Designing an antibody against a bacterial nucleotidyl transferase domain

Binding a surface that mixes charged and oily groups is a problem of replacing water. A buried carboxylate needs a new polar partner, while an aromatic ring needs a close nonpolar fit. The target here, a bacterial polymerase nucleotidyl transferase domain-containing protein, presented both, along with exposed loop backbone. None of these antibodies was made or tested, and all structures and binding effects are predictions.

The target sequence was: MPVRSLNSSVLNWPDHHQVIDEFKKWAEKYKQVSNIIKIGYFGSYATSSYGVGSDLDVIIILNESDIPFNRRSTRFDLTSISVPADLVIYTEKEWNMMKNSKFHQYIENNAKWIK

The starting antibody variable domains were: VH: QVQLQQSDAELVKPGASVKISCKASGYNFLSSRLHWVKQKPEQGLEWIGYIFPKNGRTKYNEKFKGKATLTADKSSSTAYMQLNSLTSEDSAVYFCKMSKPSYWGQGTTLTVSS VL: DIVMTQSQKFMSTSLGNRVSVTCKASQNVKIRFAWFQQKPGQSPKTLIYSIDVRASGVPDRFTGSGSGTDFTLTINNVQSEDLAEYFCQQYNTPPATFGGGTKLEIK

Computed backbone of the complex, before any changes:
């Protein structure tokens, strides 16, 4: 049961392991999808630095997509996860083109991949 | 296409309350935070807070606690910000926004005039 | 609160030139850093998030760079439609805070 987050961080936060378990359960339906190359999470949940207002940050790498970048997340329903979930989705080509970005380096150093 | 459509400009008297709406379409309203931002001329932008519409969870900039109340209606995909005890310092343009993907509403101008 | 400082309030340039807008954070904001563009009479538009990732639909002549506390937005081959105010933002530590803005004029 969610609790209003007004300023009391302990009482208002789902257990970290619960959120990760919810994510892993959610991801099970996608492990067999061949167009999905990688599924992972990053940010505070991946580095154990979660705090007040932490989102679950999700990254997905696809083989290819005909869907524009800004509409890709609408194909995924993350409502089974008890915290806000931010989803960023790249094709493998796009991800490779970003190799030198700070974001790419951050993901390579910090993300936890479950596929 | 993602759209955030805000309610019309408001002209109100000091001490009143106002409720600004932000209707989302073309996006997963329930799974994303919806943020509110205040912009005053010459004073820039201030983050007010966010709401997570799925369960109504909010987080506020401490400066706006007691001033702003954020709510959402899941069935209409509409978020609301109520501003209480209005003063001239509340006169501003207020934006709703989403971060991923990044979209901003068109803004709602609030004028508090005695 | 983390203070975001844009030391240049105004910048002027010519079409085709390269211009750089800078922003300094009062403490490390990691990768939780963004740039916004606001044209006269319009709402802000996100240009860059996570320091150097362009938002959808943003031309590749806009690039972000920097780390930790020092950040730069570079606009290559400036176009007339780039007349706008540019704001930085950190969203690493609540409350999220914005820089004071830099107005770019095209002469």
């Amino acid at each position: 049961m969610p609790v209003r987050s007004l300023n009391s961080s302990v009482l208002n936060w789902p257990d970290h392991h619960q959120v990760i378990d919810e994510f892993k359960k959610w991801a099970e339906k996608y492990k067999q999808v061949s167009n999905i190359i990688k599924i992972g999470y990053f940010g505070s949940y991946a580095t154990s630095s979660y705090g007040v207002g932490s989102d679950l940050d999700v990254i997905i790498i696809l083989n290819e997509s005909d869907i524009p970048f800004n509409r890709r997340s609408t194909r995924f329903d993350l409502t089974s996860i008890s915290v806000p979930a931010d989803l960023v989705i790249y094709t493998e080509k796009e991800w490779n083109m970003m190799k030198n970005s700070k974001f790419h380096q951050y993901i390579e150093n910090n993300a936890k991949w479950i596929k | 296409q993602v759209q955030l459509q805000q309610s019309d400009a408001e002209l109100v008297k000091p001490g009143a309350s106002v409720k600004i709406s932000c209707k989302a379409s073309g996006y997963n309203f329930l799974s994303s935070r919806l943020h509110w931002v205040k912009q005053k001329p010459e004073q820039g932008l201030e983050w007010i807070g966010y709401i997570f519409p799925k369960n109504g969870r909010t987080k506020y900039n401490e400066k706006f606690k007691g001033k702003a109340t954020l709510t959402a209606d899941k069935s209409s995909s509409t978020a609301y910000m109520q501003l209480n005890s209005l003063t001239s310092e509340d006169s501003a343009v207020y934006f709703c926004k989403m971060s991923k993907p990044s979209y901003w509403g068109q803004g709602t101008t609030l004028t508090v005039s005695s | 609160d983390i203070v975001m400082t844009q030391s240049q309030k105004f910048m002027s340039t010519s079409l085709g030139n390269r211009v750089s807008v800078t922003c300094k954070a009062s403490q490390n904001v990691k990768i939780r850093f963004a740039w916004f563009q606001q044209k006269p009479g319009q709402s802000p538009k996100t240009l860059i998030y996570s320091i150097d990732v362009r938002a959808s639909g943003v031309p590749d002549r806009f690039t972000g760079s920097g780390s930790g506390t020092d950040f730069t937005l570079t606009i290559n081959n400036v176009q007339s439609e780039d007349l706008a105010e540019y704001f930085c933002q950190q969203y690493n530590t609540p409350p999220a805070t914005f820089g004071g803005g830099t107005k770019l004029e095209i002469k």

Numbering runs sequentially along each chain. Each design was built on and compared with the best so far, called the parent.

At the start, heavy-chain Arg33 and Lys100 formed salt bridges with target Asp55 and Asp57, respectively, and light-chain Arg32 also paired with Asp57. Heavy-chain CDR2 met the target loop from Thr79 to Pro84, while the light chain lay against the helix bearing target Phe103.

After heavy-chain Phe52→Asn and Gly56→Ser, the antibody was predicted to hold the target far more loosely than the parent. Phe52 had rested against target Val83 and Pro84, while Gly56 had no lasting contact. The new complex could not be modelled reliably, but a small amide is plausibly a poor replacement for a ring on that nonpolar patch.

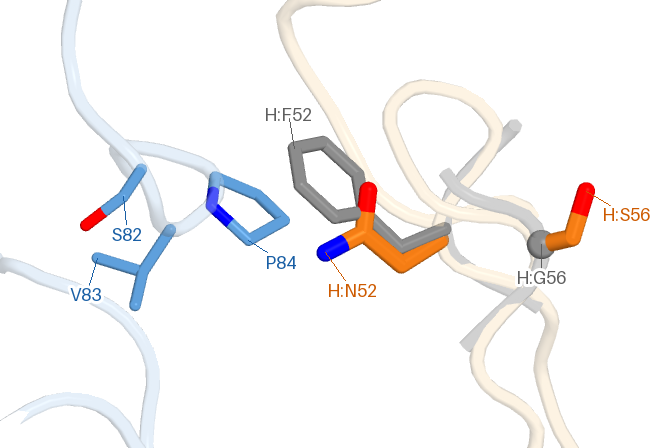
Heavy-chain Phe52→Asn and Gly56→Ser near target Val83 and Pro84, with old side chains gray, new ones orange and target residues blue. Each close-up shows one of several predicted models, with close polar atoms joined by dashes; some don't hold up in repeat predictions, and the text doesn't count them.

Swapping in heavy-chain Phe52→Arg, Asn55→Thr, Arg57→Asn and Lys59→His gave a weaker predicted binder, again without a dependable structure. The last three positions had only grazed the target, so suspicion fell on the lost ring, though it was not changed alone.

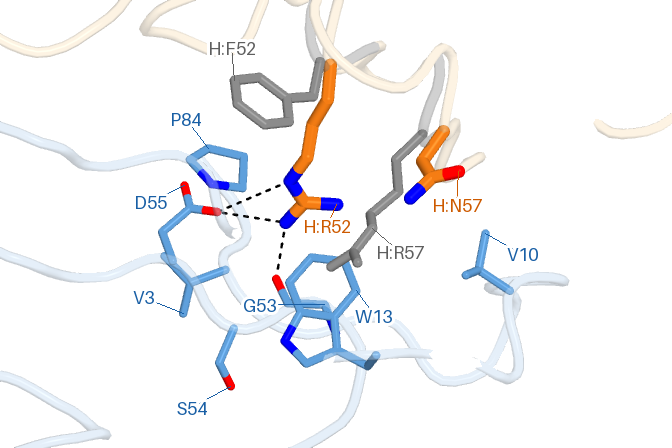
Heavy-chain Phe52→Arg and Arg57→Asn near target Trp13, Asp55 and Pro84.

From the model, heavy-chain Arg33→Ser with light-chain Lys30→Glu likely enhanced binding, and this design became the parent. Ser33 kept contact with target Pro84 but gave up the salt bridge to Asp55 and a hydrogen bond to the Gly53 backbone. Glu30 only brushed target Tyr106. Elsewhere, heavy-chain Asn28, Phe52 and Arg57 gained contacts with target Asp77, Trp13 and Asn12, respectively. Removing the long arginine may have let the heavy chain settle more closely.

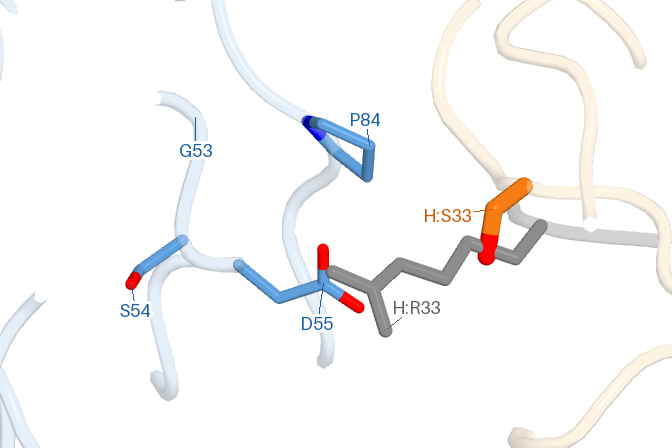
Heavy-chain Arg33→Ser beside target Gly53, Asp55 and Pro84.

With heavy-chain Lys54→Tyr and light-chain Asp52→Gln and Ser56→Arg, the predicted hold was much looser, and no trustworthy pose emerged. Lys54 had hydrogen-bonded to the backbone of target Thr79 and Ile81, Asp52 to that of Lys102, and Ser56 had touched Asn70. Lysine can donate hydrogen bonds to several carbonyls at once, which tyrosine cannot readily copy.

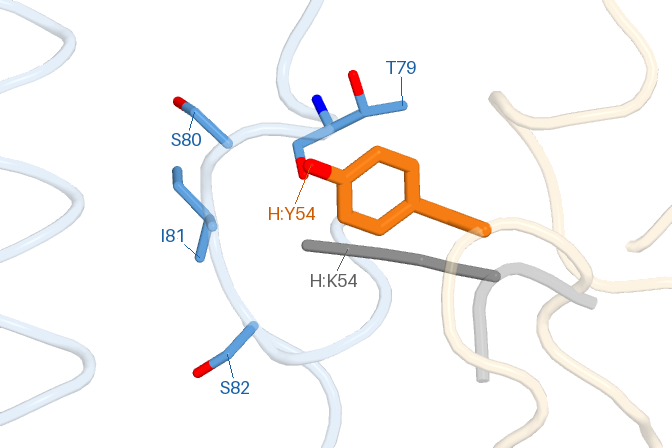
Heavy-chain Lys54→Tyr at the target loop from Thr79 to Ser82.

Introducing heavy-chain Ser31→Tyr and Lys54→Arg with light-chain Ile31→Pro and Tyr49→Leu left a far weaker predicted binder, whose placement was uncertain. Ser31 had sat against target Leu78 and Thr79, and Ile31 against Lys102, Phe103 and Tyr106, while Tyr49 was peripheral. Crowding at the target loop or proline's backbone restraint could each have contributed.

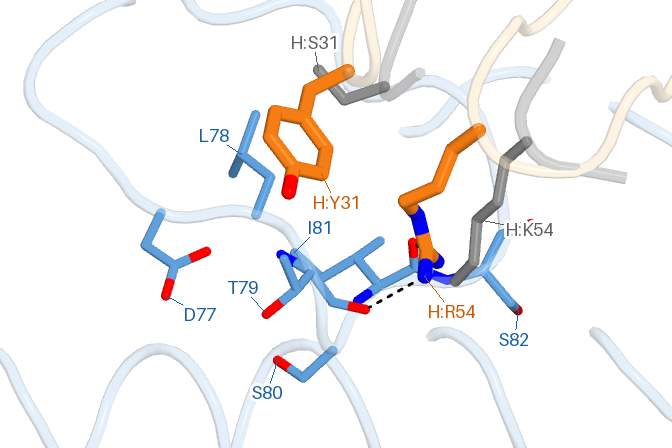
Heavy-chain Lys54→Arg and Ser31→Tyr near target Leu78, Thr79 and Ile81.

Heavy-chain Lys54→Ser and Asn55→Lys with light-chain Ile31→Trp likely diminished binding in the model. The tryptophan added contacts with target Phe42 and Asp57 and a hydrogen bond to Tyr106, and Lys55 met target Ser82. But the short Ser54 lost lysine's backbone hydrogen bonds, and the heavy-chain contacts with target Asp77, Trp13 and Asn12 disappeared. These losses may have outweighed the gains.

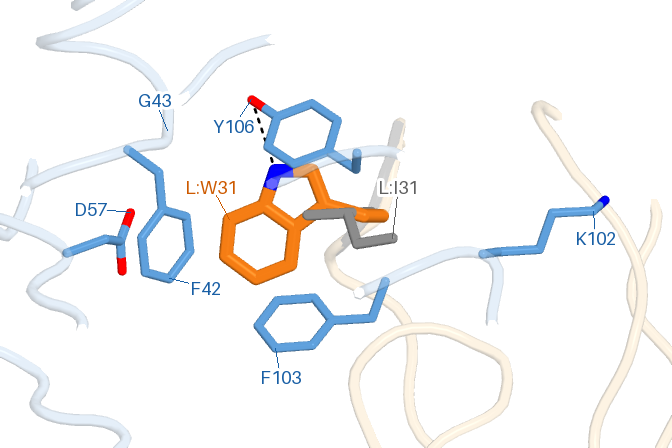
Light-chain Ile31→Trp among target Phe42, Asp57, Phe103 and Tyr106.

After heavy-chain Ser31→Thr, Ser32→Lys, Ser99→Gly and Lys100→Arg, the predicted hold was tighter, and all four were carried forward. Position 32, previously idle, now formed a salt bridge with target Asp86 and a hydrogen bond to the Ala85 backbone. Where Lys100 had by then only leaned on target Asp86 and Val88, arginine paired with Asp55, Asp57 and Asp86. Its broad guanidinium group probably suited the clustered carboxylates. Thr31 stayed against target Leu78 and Thr79, Gly99 made no contact, and the heavy-chain Asn28 hydrogen bond was lost.

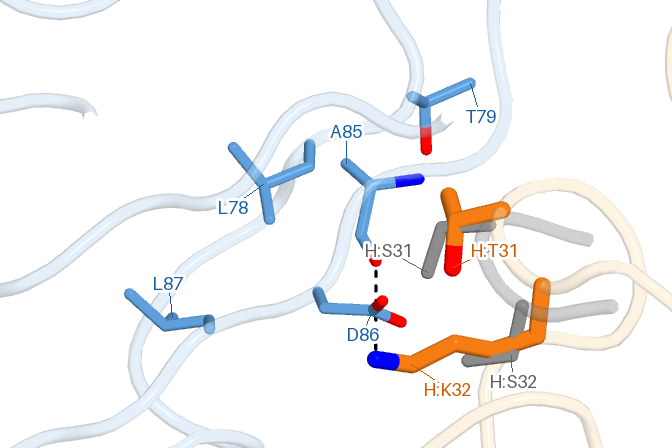
Heavy-chain Ser31→Thr and Ser32→Lys near target Leu78, Thr79, Ala85 and Asp86.

Swapping in heavy-chain Ser33→Leu and Tyr50→Lys weakened predicted binding. Leu33 still touched target Pro84, and Lys50 gained a salt bridge to Asp55, but tyrosine's contacts with Trp13, Pro84 and the Gly53 backbone were gone. The antibody shifted, and heavy-chain Phe52 left target Trp13 and Ser82. Another ion pair apparently could not make up for the disturbed fit.

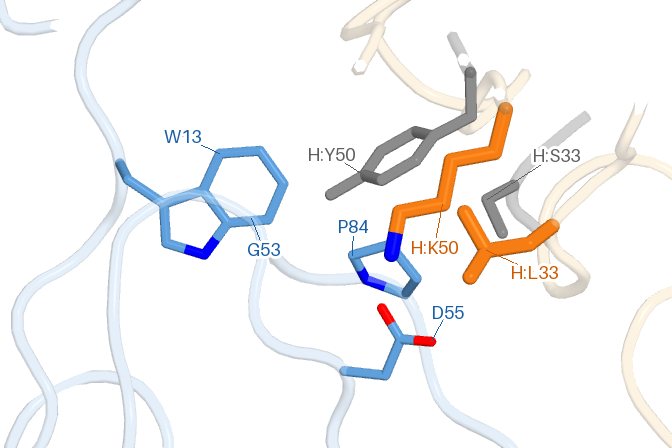
Heavy-chain Tyr50→Lys and Ser33→Leu near target Trp13, Asp55 and Pro84.

According to the model, heavy-chain Phe52→Met with light-chain Arg32→Gln likely diminished binding sharply. Methionine kept target Ser82, Val83 and Pro84 but missed Trp13, while glutamine reduced the salt bridge with target Asp57 to a neutral hydrogen bond. Either the ring or the charge, or both, seemed to matter.

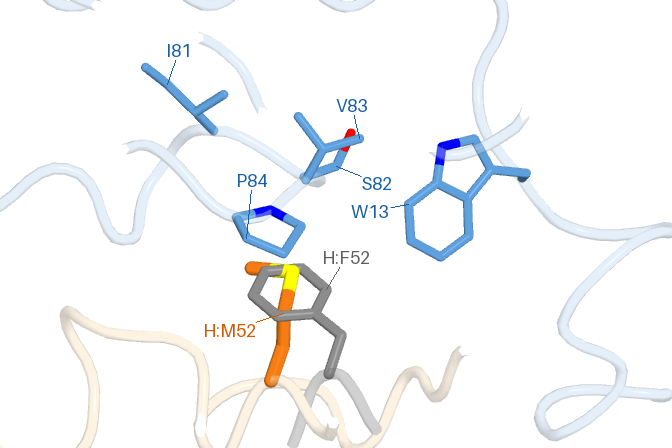
Heavy-chain Phe52→Met beside target Trp13, Val83 and Pro84.

With heavy-chain Lys32→His and Asn55→Asp, the antibody was expected to hold about as tightly as the parent, which was retained. Histidine lost the bonds to target Ala85 and Asp86, while Asp55 met target Leu11 and heavy-chain Arg57 traded target Asn12 for the Ser82 backbone. Either these gains compensated, or the Lys32 salt bridge was worth little.

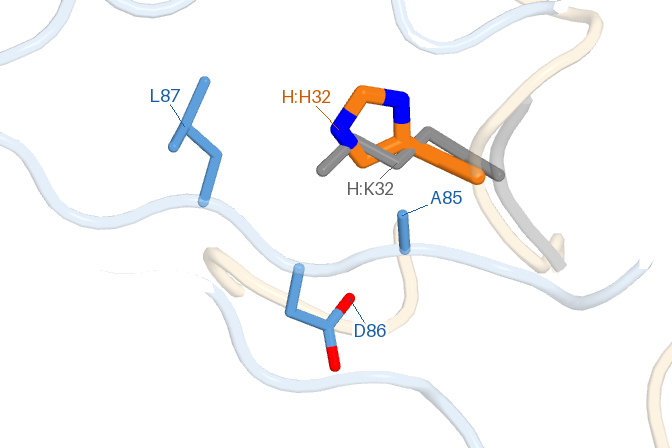
Heavy-chain Lys32→His next to target Ala85 and Asp86.

Introducing heavy-chain Ser33→Phe and light-chain Ile31→Trp made a weaker predicted binder. Phe33 extended beyond target Pro84 to Trp13 and Asp55, and Trp31 again reached Phe42 and Asp57. However, heavy-chain Tyr50 lost target Trp13 and light-chain Ile51 lost target Lys102, suggesting that the large rings displaced their neighbours.

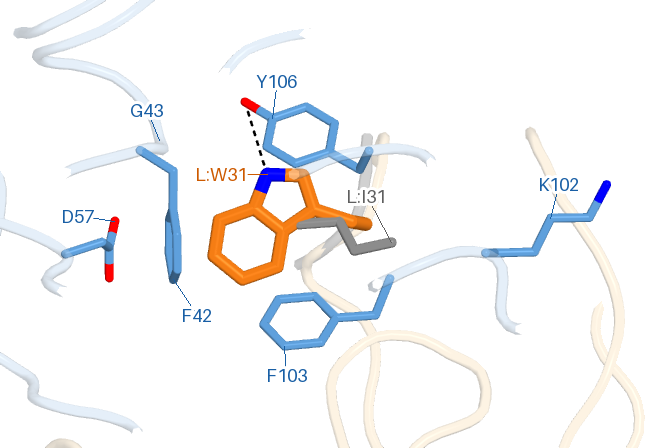
Light-chain Ile31→Trp near target Phe42, Phe103 and Tyr106.

Heavy-chain Arg57→Ala with light-chain Ile51→Leu and Asn92→Tyr likely enhanced modelled binding, giving a new parent. Alanine kept target Trp13 but dropped arginine's contacts with Leu11 and Asn12. Leu51 touched target Lys102 as isoleucine had, and position 92 remained unengaged. The backbone of light-chain Gly66 gained a hydrogen bond to target Lys102, but the contacts did not clearly explain the improvement.

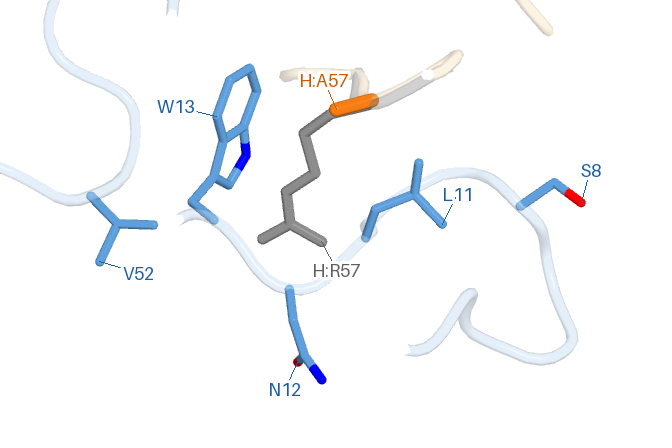
Heavy-chain Arg57→Ala near target Leu11, Asn12 and Trp13.

After heavy-chain Lys32→His, Ala57→Tyr and Pro101→Tyr with light-chain Arg32→Lys, the predicted hold was looser. Tyr57 added target Val52 and Gly53, Tyr101 leaned on target Asp86, and the light-chain lysine preserved the bridge to Asp57. Histidine again lost its bonds to target Ala85 and Asp86, but that had been tolerated before, so the cause was unclear.

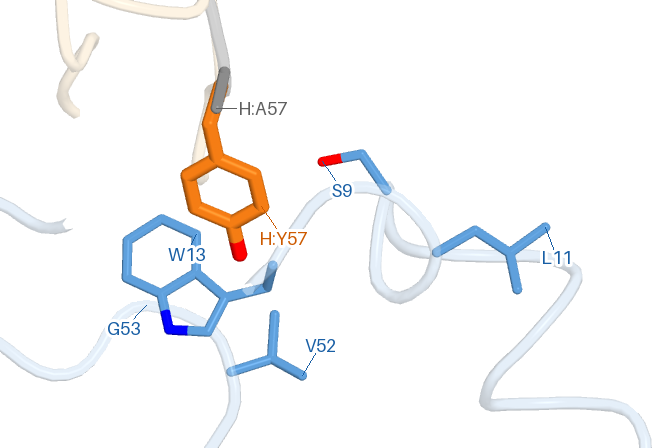
Heavy-chain Ala57→Tyr near target Trp13, Val52 and Gly53.

Swapping in heavy-chain Ser33→Val and light-chain Tyr49→Lys left a weaker predicted binder. Valine kept target Pro84, while Lys49 lost a faint contact with target Phe69. Heavy-chain Thr31 lost a backbone hydrogen bond to target Ala85, and Phe52 slipped off Trp13 and Ser82, much as it had with Leu33. Even modest bulk at position 33 may have wedged the surfaces apart.

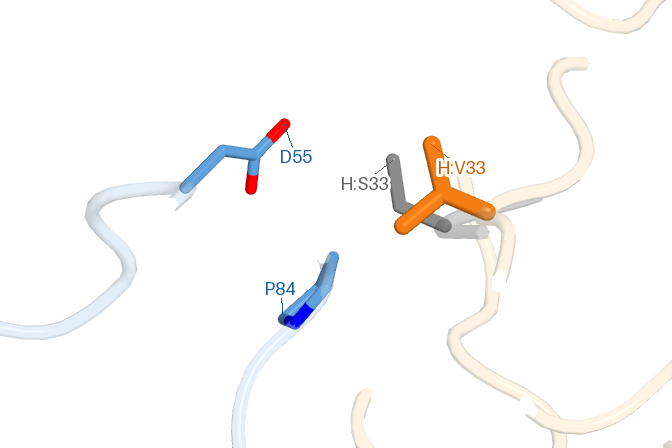
Heavy-chain Ser33→Val beside target Asp55 and Pro84.

From the model, light-chain Arg32→Tyr and Leu51→Arg likely diminished binding greatly, leaving no credible pose. Tyrosine could not replace the salt bridge to target Asp57, and arginine put a positive charge where leucine had touched target Lys102. Both were plausible electrostatic penalties.

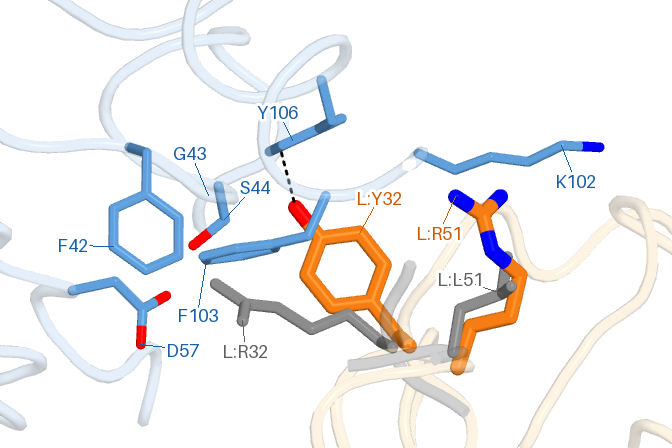
Light-chain Arg32→Tyr and Leu51→Arg near target Asp57 and Lys102.

With heavy-chain Lys32→Glu, Ser33→Arg and Thr58→Trp and light-chain Val53→Ser, the predicted hold was far looser and the geometry unresolved. Glutamate may have repelled target Asp86, lysine's former partner. The other substitutions restored bulk beside target Pro84, enlarged a residue that had skimmed Trp13, and removed a nonpolar partner of Phe103.

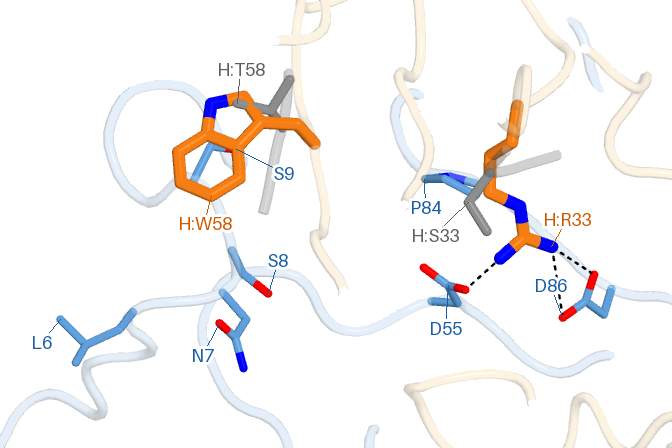
Heavy-chain Thr58→Trp and Ser33→Arg near target Ser8, Ser9, Asp55 and Pro84.

The best design overall was the one that introduced heavy-chain Ala57. It carried heavy-chain Ser31→Thr, Ser32→Lys, Arg33→Ser, Arg57→Ala, Ser99→Gly and Lys100→Arg, plus light-chain Lys30→Glu, Ile51→Leu and Asn92→Tyr. It was predicted to bind far better than the start, with a confidently modelled interface.

Its sequence was: VH: QVQLQQSDAELVKPGASVKISCKASGYNFLTKSLHWVKQKPEQGLEWIGYIFPKNGATKYNEKFKGKATLTADKSSSTAYMQLNSLTSEDSAVYFCKMGRPSYWGQGTTLTVSS VL: DIVMTQSQKFMSTSLGNRVSVTCKASQNVEIRFAWFQQKPGQSPKTLIYSLDVRASGVPDRFTGSGSGTDFTLTINNVQSEDLAEYFCQQYYTPPATFGGGTKLEIK

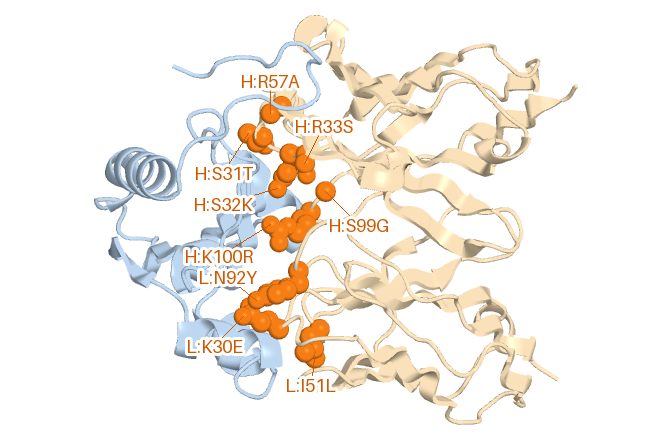
The final complex, with the target pale blue, the antibody pale orange and side chains that differ from the start as orange spheres.

Because substitutions always came in groups, the lessons for single positions remain inferences. The predictions favored positive charge facing target Asp55, Asp57 and Asp86, chiefly from arginines at heavy-chain 100 and light-chain 32, with less certain support from heavy-chain Lys32. They favored aromatic heavy-chain Tyr50 and Phe52 around target Trp13 and Pro84, a small serine at heavy-chain 33, and heavy-chain Lys54 to bond with the backbone of target Thr79 and Ile81. Along the target's Lys102–Tyr106 helix, they favored medium-sized nonpolar side chains at light-chain 31, 51 and 53, with light-chain Asp52 bonding to the backbone.

The predictions argued against enlarging heavy-chain 33, replacing heavy-chain Phe52 or Lys54, removing the charge at light-chain 32, and placing like charges face to face. Bulky side chains that gained contacts while their neighbours lost them were also disfavored.